The target is a cupin type-2 domain-containing protein from Marinithermofilum abyssi.

Target sequence: MRIVMEELLPESKTPVKTHNNFRLLLYVLQGRGFIRVDGHHYPVARDECVEIPPGARHQIHNWGDNTLQYLLVGVPEEKEDQAPSLL

Starting nanobody, numbered sequentially along the chain: EVQLQASGGGLVQAGGSLRLSCAASGSVRGLITTAWYRQSPGKERELVAKSYQSWTYYADSVKGRFTISNDAAKNTVDLQMNSLKPEDTAVYYCNALVEYKDDYDGDLDDVWGQGTQVTVSS

Backbone model:
């Protein structure tokens, strides 16, 4: 499991990315924006979390006028099924 | 191949109202984010209003007087401008992140309209 903090300046966005071997959890620490996942887009703001399935194309946009700061939690997907059933 | 066409500008007296409209043409599935900017002579282009779903933002100088609105069925974004002041005189530009009907799963396109002149006289 890997945890990375990323930041986007106002009006910026990530490239479109795909992570075939990881389930990603995006947790917003500060700011607001939206994430595009496989052609759908979801608003995200402070203390909200979005799951990005393995292999999903995704792109994060900072819609706010402040830095968008978020955690990316990468969980390996290969045969790992010990996650809690709290989903 | 996607173009934004802004219209509705003109000359109006202070205290008056105008409604700007911006329509997307071409193979457009939708406008994801929409915005209006303006530029006065000798100044940099500044954000006036922007919208994403239920979220809106207005520059402090226009808050309470201007309203951004979208029509998803028509792929249009409008700017209702009330209580206009001479300081609102500028060329107004619409901007949108656009999704094509033939979505290739690439980056969304950031598209700009041509400007429409708004002149507010005292």
């Amino acid at each position: 499991m890997r945890i990375v903090m990323e930041e986007l300046l106002p009006e910026s966005k990530t490239p479109v990315k795909t992570h075939n071997n990881f389930r990603l959890l995006l947790y917003v620490l500060q700011g607001r924006g939206f994430i595009r996942v496989d052609g759908h887009h979801y608003p995200v703001a402070r203390d909200e979390c979005v799951e990005i399935p393995p292999g999903a194309r995704h792109q994060i946009h900072n819609w706010g006028d402040n830095t968008l700061q978020y955690l990316l939690v990468g969980v390996p997907e290969e045969k790992e099924d010990q996650a809690p059933s709290l989903l | 191949e996607v173009q934004l066409q802004a219209s509705g500008g003109g000359l109006v007296q202070a205290g008056g109202s105008l409604r700007l409209s911006c329509a997307a043409s071409g193979s457009v599935r939708g406008l994801i984010t929409t915005a209006w900017y303006r530029q006065s002579p000798g100044k940099e282009r500044e954000l006036v209003a922007k919208s994403y779903q239920s979220w809106t933002y207005y520059a402090d100088s226009v808050k309470g007087r201007f309203t951004i609105s979208n029509d998803a069925a028509k792929n249009t974004v409008d700017l209702q401008m009330n209580s206009l002041k001479p300081e609102d005189t500028a060329v107004y530009y619409c901007n949108a992140l656009v999704e094509y009907k033939d979505d290739y799963d690439g980056d969304l396109d950031d598209v700009w309209g041509q400007g429409t002149q708004v002149t507010v006289s005292s």

All structures and binding outcomes here, however plausible, are computed rather than measured.

Q: Assuming a nanobody with Y52V, L97I and D103S were built, would it beat the starting design at binding the target?

A: Probably not; it is predicted to fall far short. Originally, Y52 in CDR2 lies against target F34, H41, P43 and W63, while in CDR3, L97 meets target F34 and D103 grazes target R36. The candidate cannot be placed reliably. Losing the broad aromatic ring is a plausible cause, though it is not isolated.

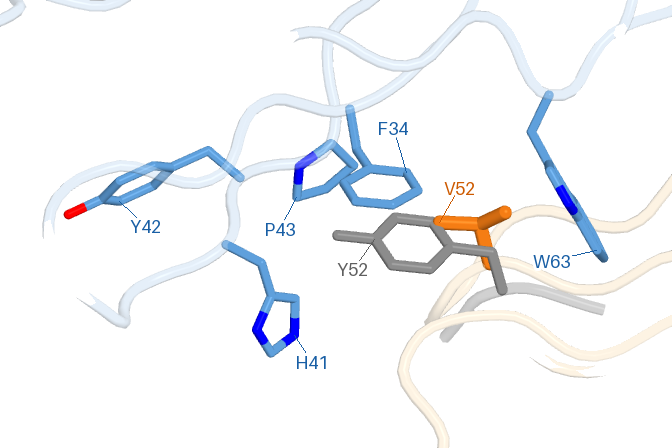
Y52V beside target F34, H41, P43 and W63, with the old side chain gray, the new one orange and target residues blue. In every panel, a dashed line is a polar contact in that particular model; the text goes by what most predictions agree on, which may be fewer bonds.

Q: Do K50D, W55N and G106Y leave the binder's affinity intact?

A: No, predicted affinity drops sharply, so the starting design remains the current lead. There, K50 hydrogen-bonds to the backbone of target W63, W55 covers target R32, G33, P43 and W63, and the G106 backbone bonds to target R36. With all three replaced, no dependable binding arrangement emerges.

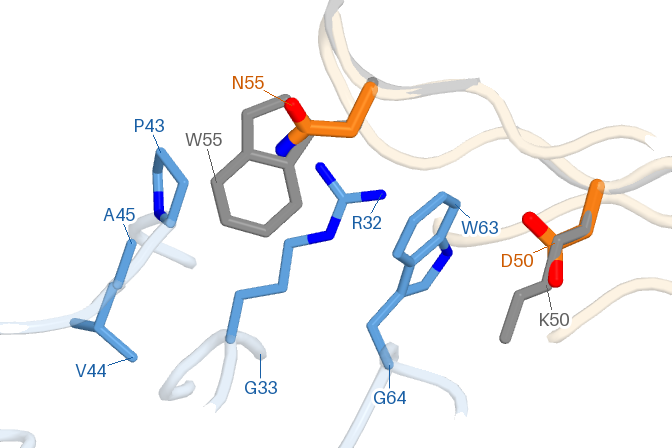
W55N and K50D, overlaid on the earlier pose, near target R32, P43 and W63.

Q: Do you estimate that Y57E with D107E improves, impairs or maintains binding?

A: It improves predicted binding, and both mutations carry forward. In CDR2, E57 keeps the tyrosine's contact with target W63 and adds a salt bridge to target R32, despite the target's acidic D65 nearby. E107 preserves a hydrogen bond to target Q59. Elsewhere, binder K50 pairs with target E11, and binder L108 loses its backbone bond to target K13. The new charge pairs may help, but neither mutation can claim the gain alone.

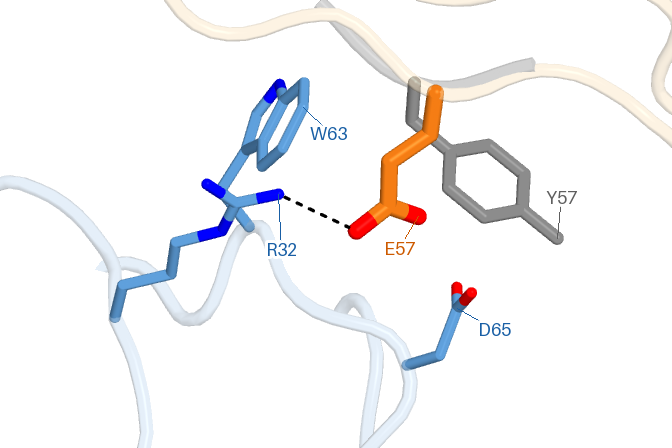
Y57E with target R32, W63 and D65.

Q: If built, would an I32M, W55Y candidate outperform the current lead?

A: Probably not; its modelled binding is far weaker. In the lead, I32 in CDR1 rests on target F34 and H41, and W55 spans the patch around target P43 and W63. The candidate's placement is uncertain, suggesting that shape matters here as well as hydrophobic or aromatic character.

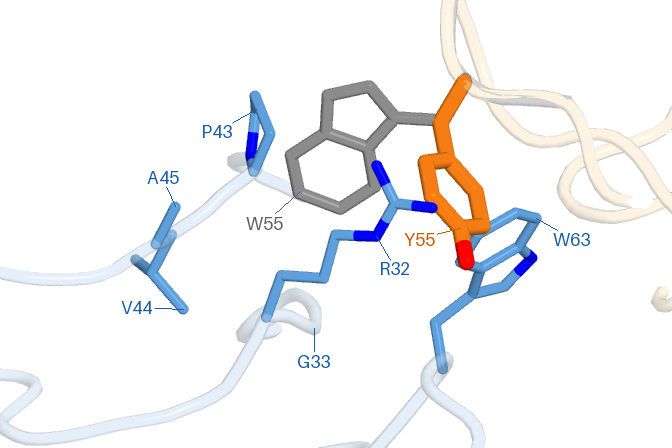
W55Y, overlaid on the earlier pose, near target R32, P43 and W63.

Q: Does affinity survive D105K in CDR3?

A: No, predicted affinity drops. Either residue bonds to target R57 through its backbone. Binder E99 and D103 gain salt bridges to target R36, while binder K50 loses its bridge to target E11. These mixed changes do not clearly explain the decline.

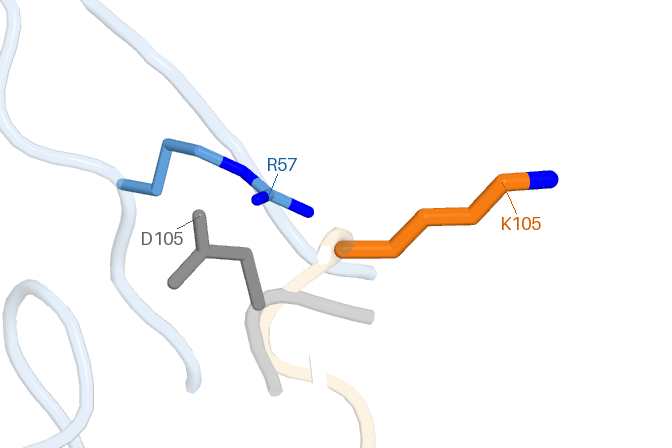
D105K near target R57, with the old binder overlaid on the new pose.

Q: Will R29S, Y52F and Y104P together improve, impair or maintain binding?

A: They are expected to improve it, and this candidate becomes the current lead. F52 keeps the tyrosine's packing without its hydrogen bond to target H41, so the hydroxyl appears dispensable. P104 gives up target G39 and H40 but retains the backbone bond to target R36, perhaps stiffening CDR3. Position 29 makes no lasting contact either way. Binder E99 also gains a salt bridge to target R36, and binder Q53 a bond to the target's H41 backbone.

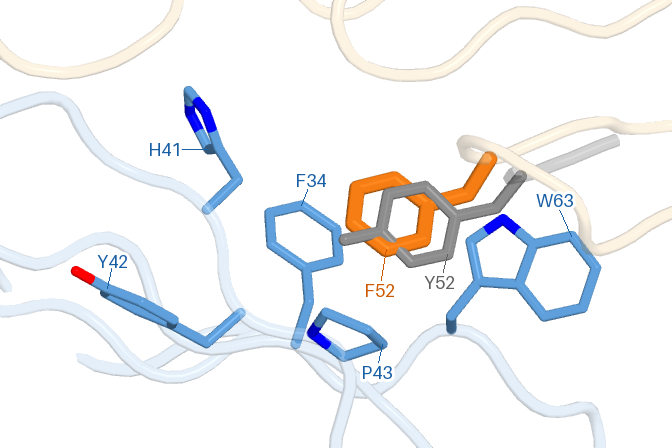
Y52F among target F34, H41, P43 and W63.

Q: Would a candidate with F52L and P104T bind better than the current lead?

A: Probably not; it is predicted to be much worse. L52 still reaches target F34 and W63 but misses H41 and P43, and T104 loses the backbone bond to target R36. Leucine seems too small to replace the ring, although either loss could matter.

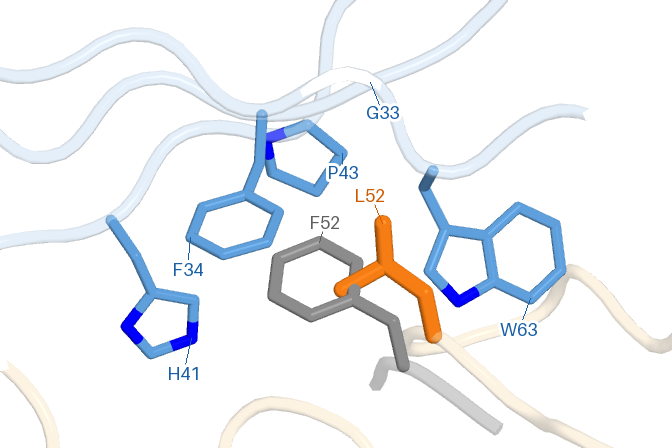
F52L with target F34, H41, P43 and W63.

Q: Is affinity preserved with W55I and D105Q?

A: No, computed affinity falls. I55 holds only target W63, abandoning R32, G33 and P43. Q105 trades a backbone bond to target R57 for packing and a hydrogen bond at target D38. The reduced coverage at position 55 may outweigh anything glutamine adds.

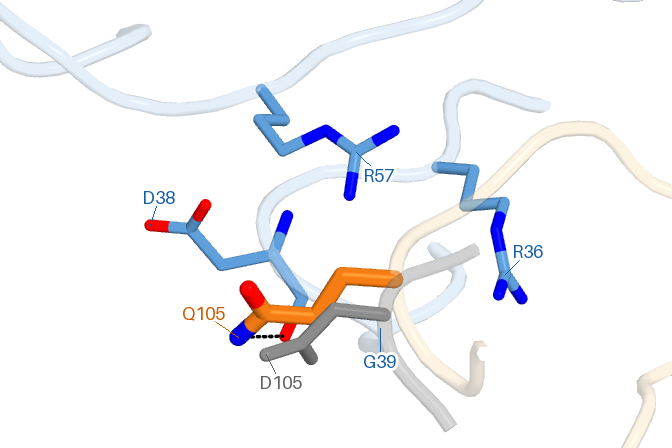
D105Q near target R36, D38 and R57.

Q: Does T33I in CDR1 strengthen, weaken or maintain binding?

A: It greatly weakens predicted binding. Isoleucine keeps threonine's contact with target F34 and adds target W63, while binder E57 loses its salt bridge to target R32. The extra bulk may disturb the fit of neighbouring CDR2, though the contacts hardly explain so large a drop.

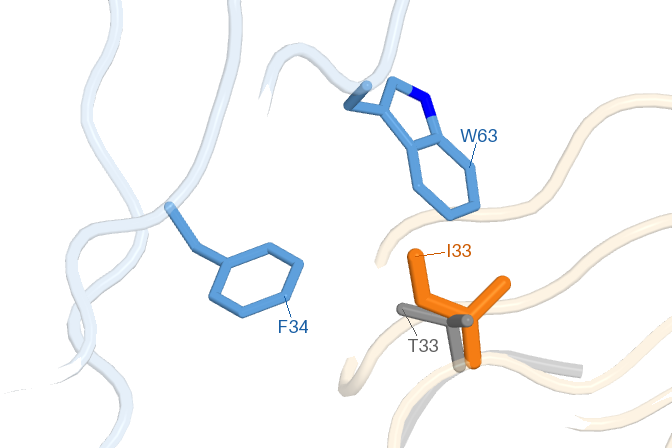
T33I beside target F34 and W63.

Q: Assuming E57Q were made, would it beat the current lead?

A: Probably not; they are predicted to be about even, and E57 stays. Glutamine still lies against target W63, and exchanges the salt bridge to target R32 for a hydrogen bond to target D65. Between these opposite charges, a neutral polar group apparently serves as well as an acid.

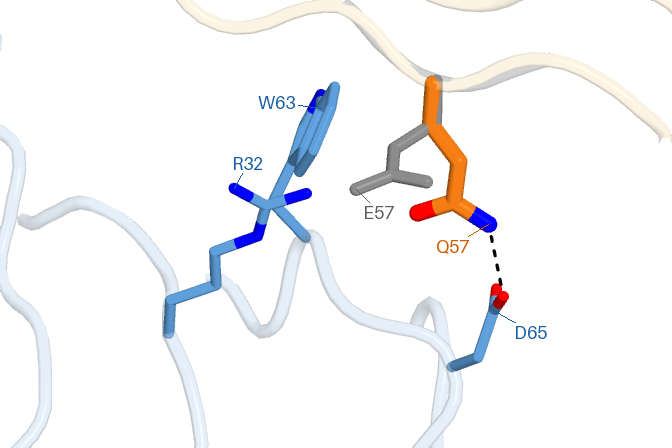
E57Q with target R32, W63 and D65.

Q: Do I32H, S51Y and W55L leave affinity intact?

A: No, expected affinity plunges, and no trustworthy pose is found. The mutations alter the binder's hydrophobic contact with target F34 and H41, enlarge a serine that only brushes target W63, and remove the broad W55 ring. Any of these could contribute.

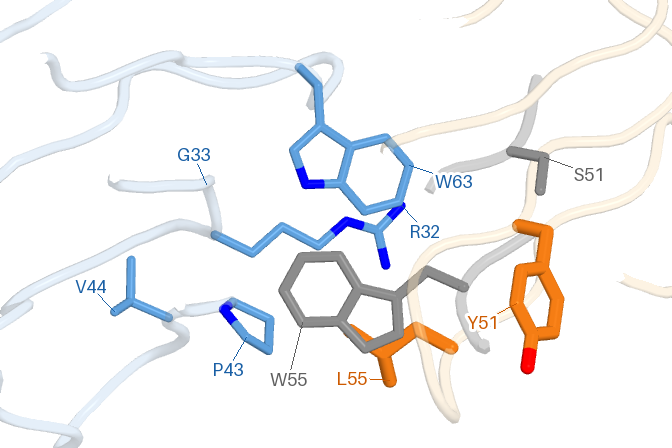
W55L and S51Y near target R32, P43 and W63.

Q: What is your estimate for F52L with T56D: better, worse or unchanged binding?

A: Far worse, by prediction. L52 again loses target H41 and P43, and binder Q53 loses its bond to the target's H41 backbone. Position 56 is marginal before and after. Two large declines sharing F52L point toward the missing ring, although neither isolates it.

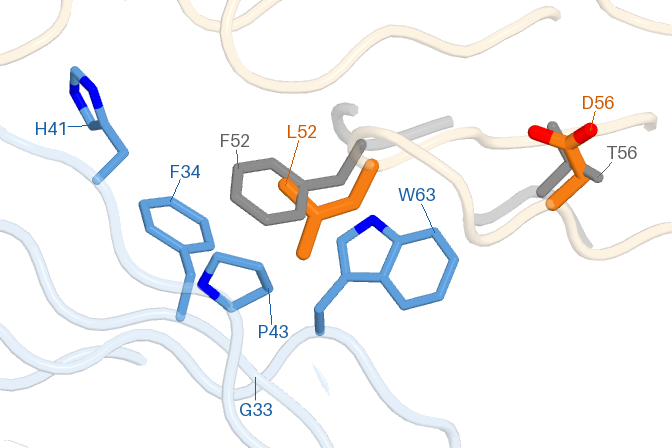
F52L and T56D with target F34, H41, P43 and W63.

Q: Would combining F52Y, E99P and L108P overtake the current lead?

A: Probably not; modelled binding is weaker. Y52 covers the same target residues as phenylalanine. However, P99 forfeits the salt bridge to target R36, and P108 largely withdraws from target F34 and R36. Binder D105 also loses its bond to target R57 and sits near the like-charged target D38. The CDR3 prolines therefore look the likelier cause.

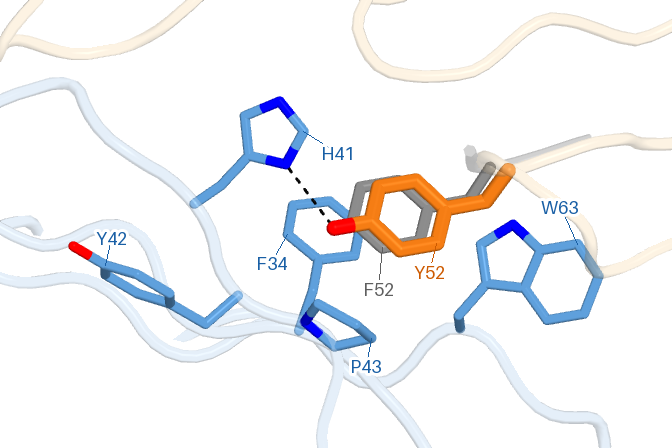
F52Y among target F34, H41, P43 and W63.

Q: Does D105K, applied to the current lead, leave affinity unchanged?

A: No, predicted affinity actually increases, and K105 is kept. The backbone bond to target R57 gives way to packing against target D38, an acidic neighbour that should suit lysine better than aspartate. The same mutation hurt before R29S, Y52F and Y104P were adopted, when it made no such contact, so its value appears to depend on how the loop sits.

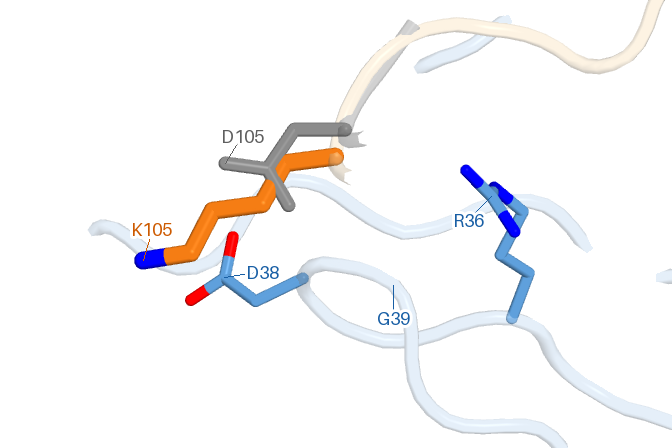
D105K beside target R36, D38 and G39.

Q: Are F52A, E99Y and G106Q likely to improve, impair or maintain binding?

A: They severely impair predicted binding, leaving no credible pose. Alanine removes the ring lying on target F34, H41, P43 and W63, and tyrosine removes the charge paired with target R36. Glutamine may also crowd the place where the glycine backbone bonds to that arginine.

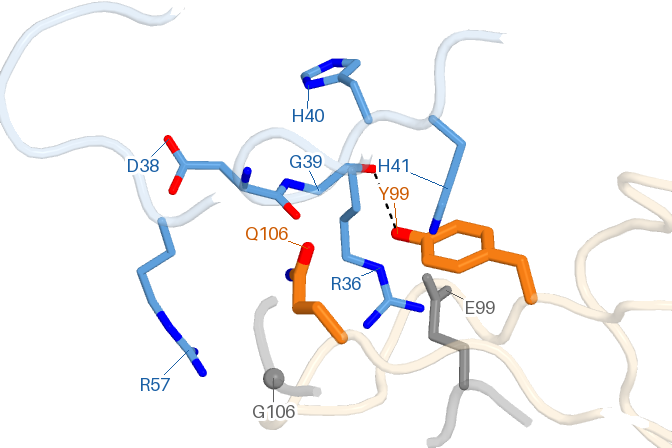
G106Q and E99Y near target R36, D38, H41 and R57.

Q: If S51N were built, would it bind more tightly than the current lead?

A: Probably not; the predictions are roughly level, and S51 stays. Serine and asparagine both merely skim target W63, so this CDR2 swap seems to have little to gain or lose.

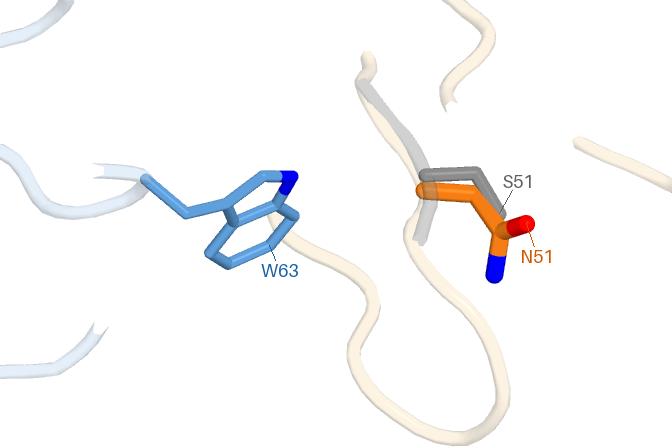
S51N beside target W63.

Q: Does the binder keep its affinity with E107P?

A: No, computed affinity declines. Proline retains contact with target V16 but loses glutamate's packing and hydrogen bond at target Q59. This suggests that the position needs a polar side chain able to reach that glutamine.

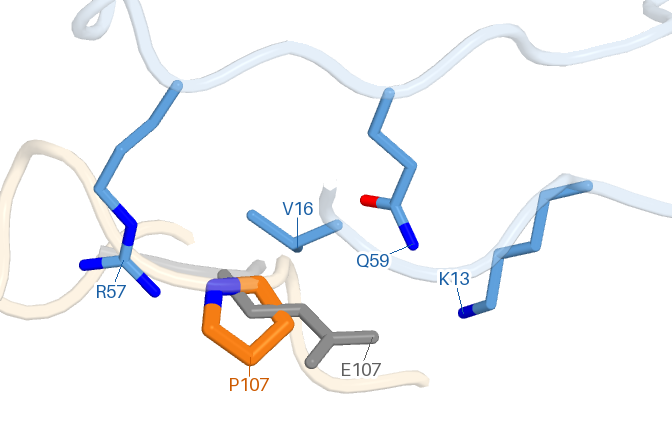
E107P with target K13, V16, R57 and Q59.

Q: Would you expect S51R, L97I and L108M to improve, impair or maintain binding?

A: They are predicted to impair it greatly. Positions 51 and 97 remain peripheral. M108 extends beyond leucine's contact with target R36 to target K13, F34 and Q59, but binder E107 loses target Q59 and binder I32 loses target F34. Methionine may be gaining contacts at its neighbours' expense, though its effect is not separated from the others.

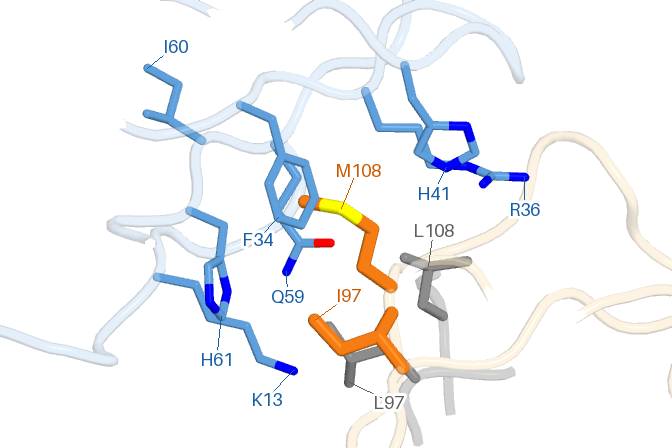
L108M and L97I near target K13, F34, R36, Q59 and H61.

The best design overall carries R29S, Y52F, Y57E, Y104P, D105K and D107E, and is predicted to bind far better than the starting nanobody.

Final sequence: EVQLQASGGGLVQAGGSLRLSCAASGSVSGLITTAWYRQSPGKERELVAKSFQSWTEYADSVKGRFTISNDAAKNTVDLQMNSLKPEDTAVYYCNALVEYKDDPKGELDDVWGQGTQVTVSS

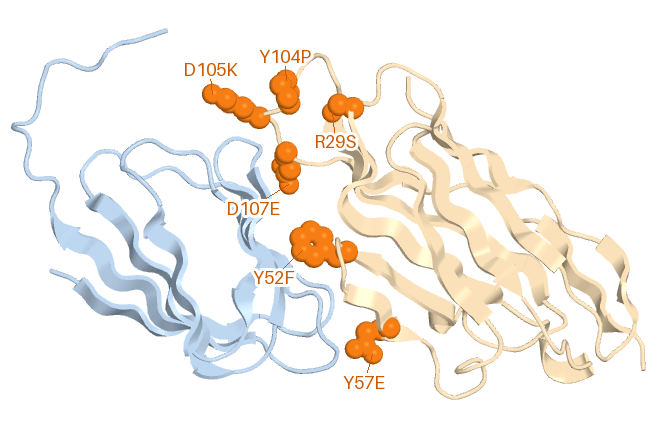
The final complex, with the target pale blue, the binder pale orange and side chains that differ from the start as orange spheres.

The predictions favor broad aromatic coverage of the target's F34, H41, P43 and W63, supplied by binder F52 and W55 and flanked by hydrophobic I32 and small T33. Binder K50 bonds to the target's W63 backbone, while position 57 accepts glutamate or glutamine between target R32 and D65.

In CDR3, the favored design holds target R36 with acidic E99, the backbones of P104 and G106, and hydrophobic L108. It also offers target Q59 a hydrogen bond from E107 and, in this loop context, target D38 a lysine at 105.

The predictions argue against isoleucine at 33 and proline at 107 and, less directly, against losing the ring at 52, replacing W55 or putting prolines at 99 and 108. Added contacts seem to offer little when they displace established ones.